# Substitutions in a minibinder against a DUF4105 domain-containing protein

The binder covered a surface of β-strands, neighboring loops and a short helical stretch on the target, a DUF4105 domain-containing protein from unclassified Bdellovibrionales. The surface mixed aromatic and aliphatic patches with charged and polar side chains. All structures and binding effects described here were computed, not measured.

Target sequence: MKKVIFFMLIAFSWQLYAKVDAFNYNFSLEILEDFYPDKTLESIEKKYNKGSSILSNADYKINKYLINHQRYTFPVFVQYYKEKSVDFYVRLPSYFVHDIFHASLIKKLGKQDIYSKYEESASYTWKNIKDAKHFYRAECTITCFPIFYSVMTNKSDLPGYVPILKQMLNQSSWK

Starting binder, 65 residues: MENPTLAEIFELDYLKEMMGYTEEEAEAYAEKVRAGEVKSTGPDPNEKNEDGLTLAEFVEKNVVQ

Structure prediction before any mutation:
Amino acid sequence: MKKVIFFMLIAFSWQLYAKVDAFNYNFSLEILEDFYPDKTLESIEKKYNKGSSILSNADYKINKYLINHQRYTFPVFVQYYKEKSVDFYVRLPSYFVHDIFHASLIKKLGKQDIYSKYEESASYTWKNIKDAKHFYRAECTITCFPIFYSVMTNKSDLPGYVPILKQMLNQSSWK
Amino acid sequence: MENPTLAEIFELDYLKEMMGYTEEEAEAYAEKVRAGEVKSTGPDPNEKNEDGLTLAEFVEKNVVQ
């Protein structure tokens, strides 16, 4: 069955990455810098093409972009205020290795300011890196897997601003 | 699906883009999640940290404040 073969191929690829010494996510994190707050919509779409419109309210827009990263493609959601980026949210592939991704973040950003443990997850917060907040969450059962990463402006003079992260979490249920 | 939440949009997008779901498979999955038959892969709104805060409460108090 194609879905079983697909899952086996993903698992096999993950195993190969786990065997490579000095593996890191520096390149992925460098790509994500293109979506940091204070970028123009024009500059982002020149590099990544026109995004898919997800939400548009007053002066705020959320667009989806697909990152092609070597052999991986994954979506990034970017919110703009008057065509200038204010945050992004990326759902990380579950085949990313948490320990290596977290270590790459620490090398790039320094130690997180806040670690918070939940029954089946953990979160890591950097409150102010170059005038932005960084938030990383992993799902943790027996081992930890990356779930999402978000970077949000610290600028306070944005009328009616709600970061994508907050919008995701303030919606109650799927019902 | 009418008026999906951002959480629904992001999870269904992940299933279609990364896991190869068709539109029909994604909608069937969504119905099962709404019916409580499967757990979504998004944040559990009821899970709490050691201080008794859900993820949403933690983010509101410590991240976006």

Binder helix 1 lay across target F77, Y89 and M168, and helices 1 and 2 both met target W174. A long binder loop followed target residues 116–121, and helix 3 covered target F135, L165 and L169. Each substitution was made in the best binder so far, called the parent sequence.

## 1. Q65H

With Q65H, predicted binding stayed level. The binder's C-terminal glutamine had only grazed target K133, and histidine found no lasting partner, so there was apparently little to lose.

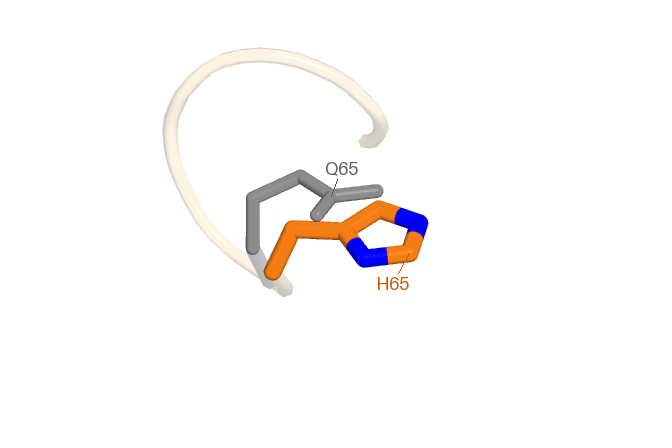
Q65H is shown with the old side chain in gray and the new in orange; target residues, blue in close-ups, are too distant to appear here. Each close-up shows one of several predicted models, with close polar atoms joined by dashes; the text counts only contacts that most of the models share.

## 2. V59K

For the V59K variant, predicted affinity fell sharply. In helix 3, valine had nestled against target F135, L165 and L169, whereas the variant could not be placed reliably on the target. A long, charged side chain was probably costly to bury in this nonpolar patch.

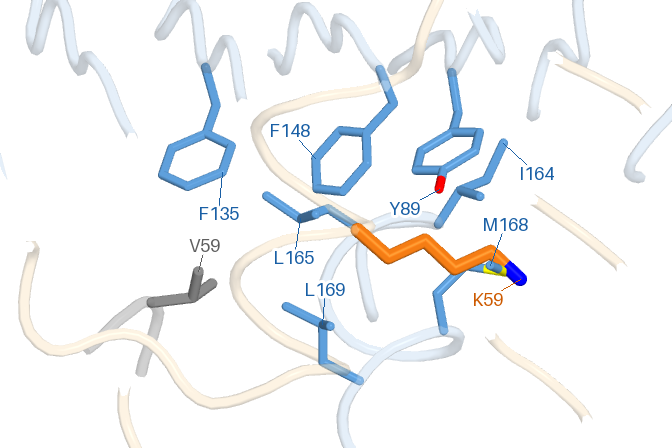
V59K is overlaid on the parent's pose, with nearby target residues including F135, L165 and L169.

## 3. E8Q

Given E8Q, the binder was expected to bind about as well as before. Both side chains at this helix 1 position rested against target W174, suggesting that the contact did not need a negative charge.

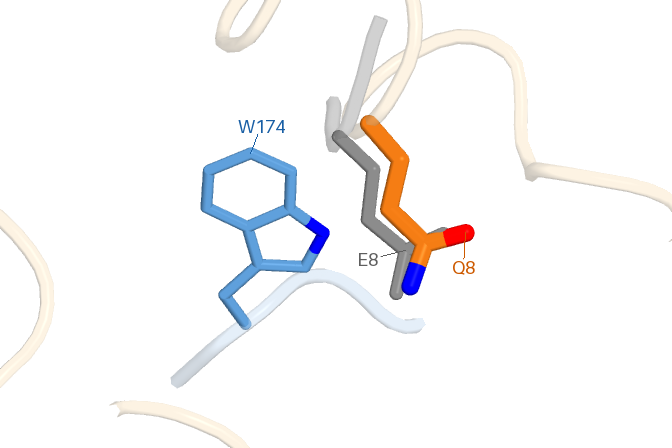
E8Q is shown beside target W174.

## 4. M18Q

When M18Q was modeled, the stability of the complex was essentially unaffected. Methionine in helix 1 had touched target F74, P93 and Y95. The more polar glutamine kept only P93, while binder L6 gained a contact with target I62 that may have offset the loss.

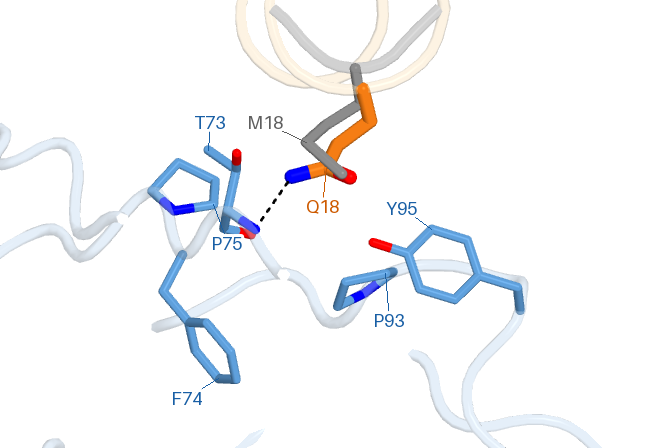
M18Q is shown with target T73, F74, P75, P93 and Y95.

## 5. V59N

For the binder carrying V59N, computed association was strongly disfavored relative to the parent sequence. No dependable bound arrangement emerged. Asparagine is uncharged and near valine in size, so its polarity was a likely mismatch for target F135, L165 and L169.

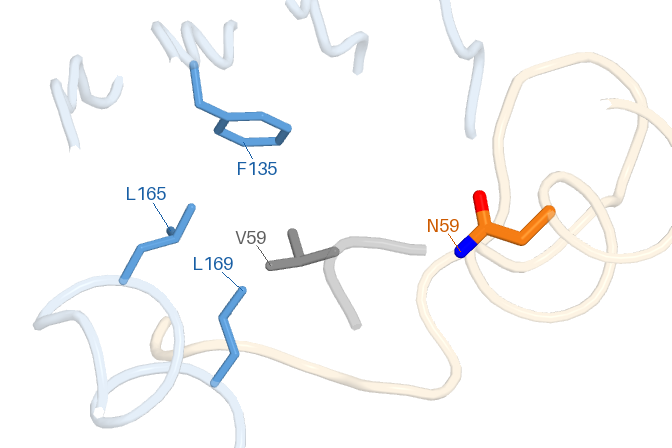
V59N is superimposed on the parent's pose beside target F135, L165 and L169.

## 6. M18V

With M18V, predicted binding held steady, and the starting binder remained the parent sequence. The shorter valine retained target F74 but not P93 or Y95. Elsewhere, binder E11 gained a hydrogen bond to target W174, and binder E47 stopped packing against target E120. As with M18Q, methionine's full reach appeared dispensable.

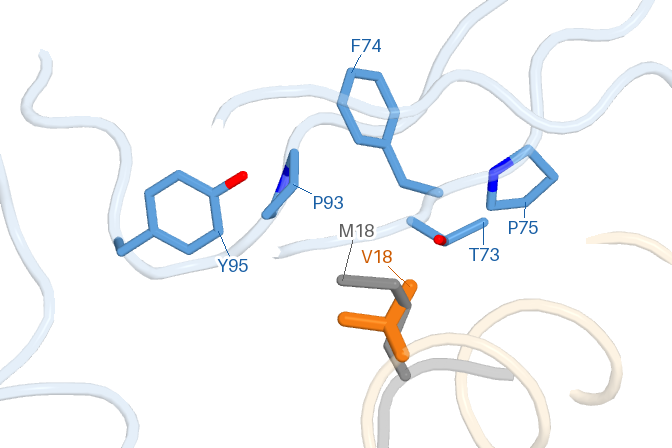
M18V is shown with target T73, F74, P75, P93 and Y95.

## 7. D44N

For the D44N variant, predicted affinity rose, and this design became the parent sequence. The loop residue only brushed target R137 in either form, so its own contacts did not explain the gain.

Binder P43 newly met target F148, and binder L6 reached target I62 and I164. Binder T5 and L6 lost their links to target Q171, as did binder L12 to target W174. Removing the charge may have let the binder settle differently.

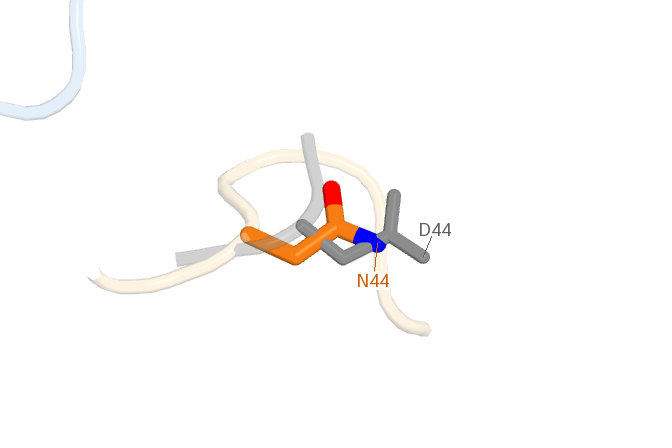
D44N is shown with no target residue near enough to draw.

## 8. R34M

Given R34M, the binder was expected to bind less well. Arginine in helix 2 had skimmed target W174, and methionine merely skimmed target S173. The cost may have arisen in the binder loop, where P43 lost target F148, P45 lost target L169, and E47 lost its hydrogen bond to the target S121 backbone while nearing the like-charged target E120. A new salt bridge from binder E11 to target R91 evidently did not compensate.

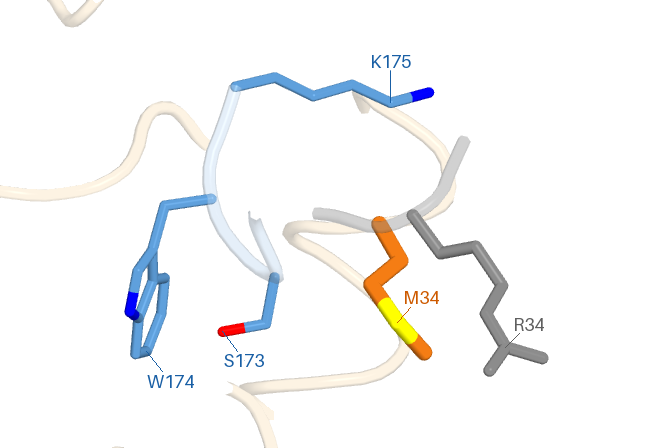
R34M is shown with target S173, W174 and K175.

## 9. E11I

When E11I was modeled, the complex was destabilized. Isoleucine in helix 1 kept the contact with target W174 and added one with target R91. However, binder T41 lost its backbone hydrogen bond to that arginine, and binder L6 left target I62 and I164. A nonpolar group may have been a poorer neighbor for the arginine than a carboxylate.

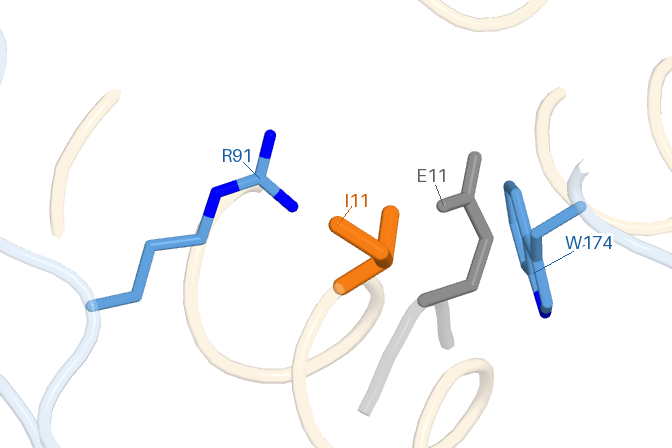
E11I is shown with target R91 and W174.

## 10. E47Y

For the binder carrying E47Y, predicted association was less favorable than for the parent sequence. The loop glutamate had formed hydrogen bonds with the backbone of target E119, E120 and S121 and with the serine side chain, plus a salt bridge with target R137. Tyrosine simply leaned on target S121, presumably unable to replace a compact, charged hydrogen-bond acceptor.

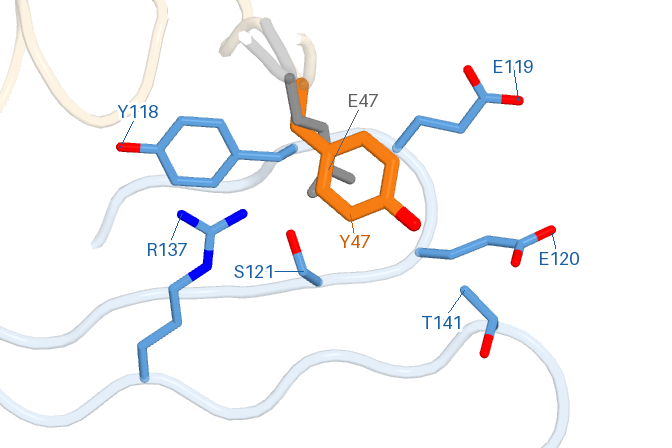
E47Y is shown with target Y118, E119, E120, S121, R137 and T141.

## 11. F10I

With F10I, predicted binding rose, and the substitution joined D44N in the parent sequence. Isoleucine preserved the hydrophobic contacts with target F77, Y89 and M168 but gave up I164. Along helix 1, binder E11 gained a hydrogen bond to target W174, while binder D13 and E17 met target F77 and L66, respectively. The smaller side chain may have allowed the helix to seat more closely.

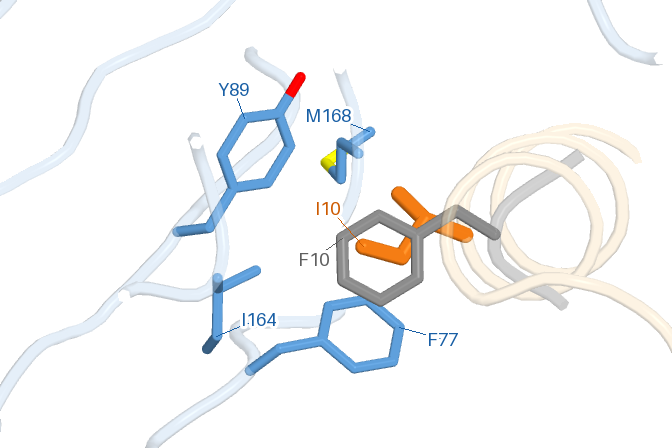
F10I is shown with target F77, Y89, I164 and M168.

## 12. Y14W

For the Y14W variant, predicted affinity stayed level, so the parent sequence was kept. Both rings in helix 1 lay against target R91 and P93. Tryptophan exchanged tyrosine's hydrogen bond to the target S94 backbone for contact with target L92, changes that may have roughly canceled.

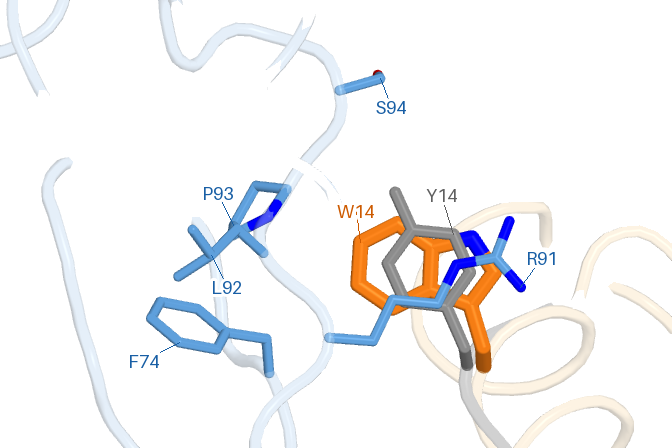
Y14W is shown with target F74, R91, L92, P93 and S94.

## 13. E11Y

Given E11Y, the binder was expected to bind more weakly. Tyrosine still touched target W174 but lacked glutamate's hydrogen bond to it, although binder E8 gained one. Binder L6, E17 and M18 lost target M168, L66 and Y72, respectively, suggesting that the bulky ring shifted helix 1.

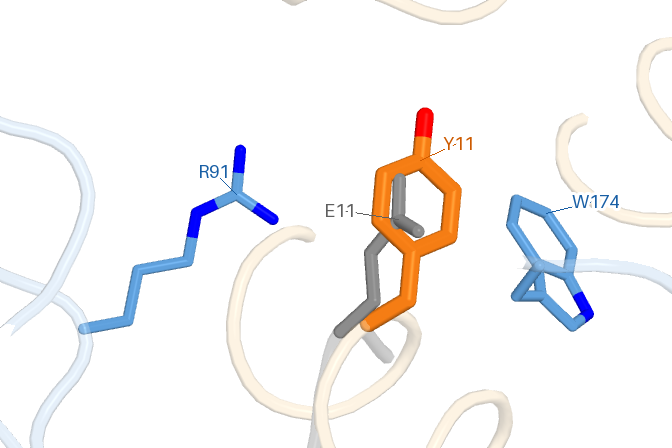
E11Y is shown with target R91 and W174.

## 14. D13S

When D13S was modeled, the complex was stabilized, and the substitution was carried forward with D44N and F10I. Aspartate in helix 1 had touched target F77 and formed a salt bridge with target K64. Serine gave up the lysine, kept F77 and added target P75. Binder E17 still paired with that lysine, so the aspartate's charge may have been redundant, and a small neutral residue easier to bury.

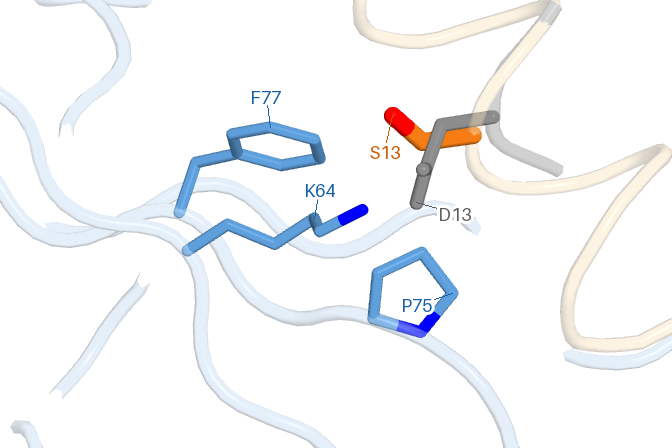
D13S is shown with target K64, P75 and F77.

## 15. P43E

For the binder carrying P43E, computed association was disfavored relative to the parent sequence. The loop proline had sat against target F148 and M168, whereas glutamate made no persistent contact. Binder P45 and E50 also lost their packing against target L169 and K117. Proline probably supplied both a nonpolar surface and a restraint on loop shape.

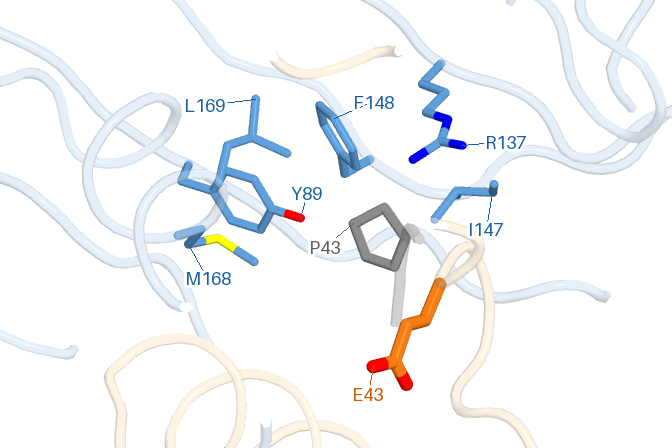
P43E is shown with target residues including R137, F148, M168 and L169.

## 16. V59L

With V59L, predicted binding dropped steeply. Leucine in helix 3 still met target F135 and L165, but both it and binder P45 lost target L169. Because leucine is also hydrophobic, the result pointed to a need for valine's compact, β-branched shape, though the contact changes seemed modest for so large a drop.

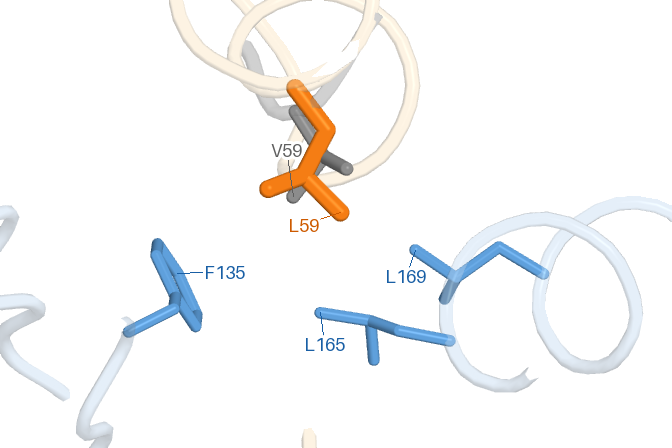
V59L is shown with target F135, L165 and L169.

## The resulting design and the target's preferences

The best design combined F10I, D13S and D44N. It was predicted to bind far better than the starting binder, and its interface was modeled with confidence.

Final sequence: MENPTLAEIIELSYLKEMMGYTEEEAEAYAEKVRAGEVKSTGPNPNEKNEDGLTLAEFVEKNVVQ

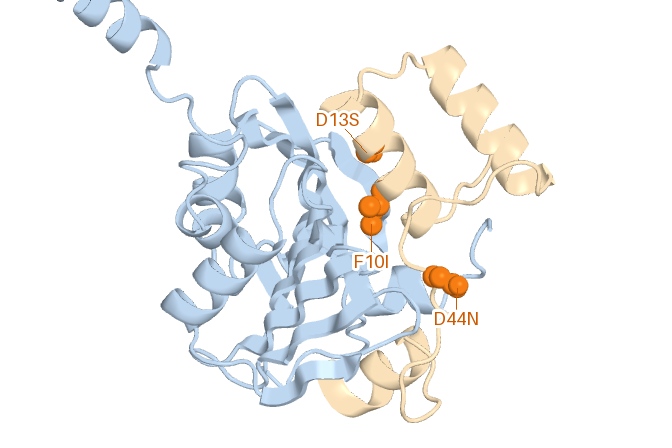
The final complex is shown with the target in pale blue, the binder in pale orange and the side chains changed from the start as orange spheres.

The predictions favored closely fitted nonpolar side chains on the target's hydrophobic patches: valine at binder position 59, proline at 43, and isoleucine over phenylalanine at 10. Binder L55, F58 and V63 also covered target F135 but were never varied. Among polar positions, the predictions favored glutamate at 47 for target residues 119–121 and R137, glutamate at 11 beside target W174, and neutral serine and asparagine over aspartate at 13 and 44. Binder positions 8, 14, 18 and 65 tolerated the substitutions tried without predicted benefit.

The predictions argued against isoleucine or tyrosine at binder position 11, methionine in place of R34, glutamate at 43 and tyrosine at 47. They argued most strongly against replacing binder V59, where charged, polar and larger hydrophobic side chains all fared far worse.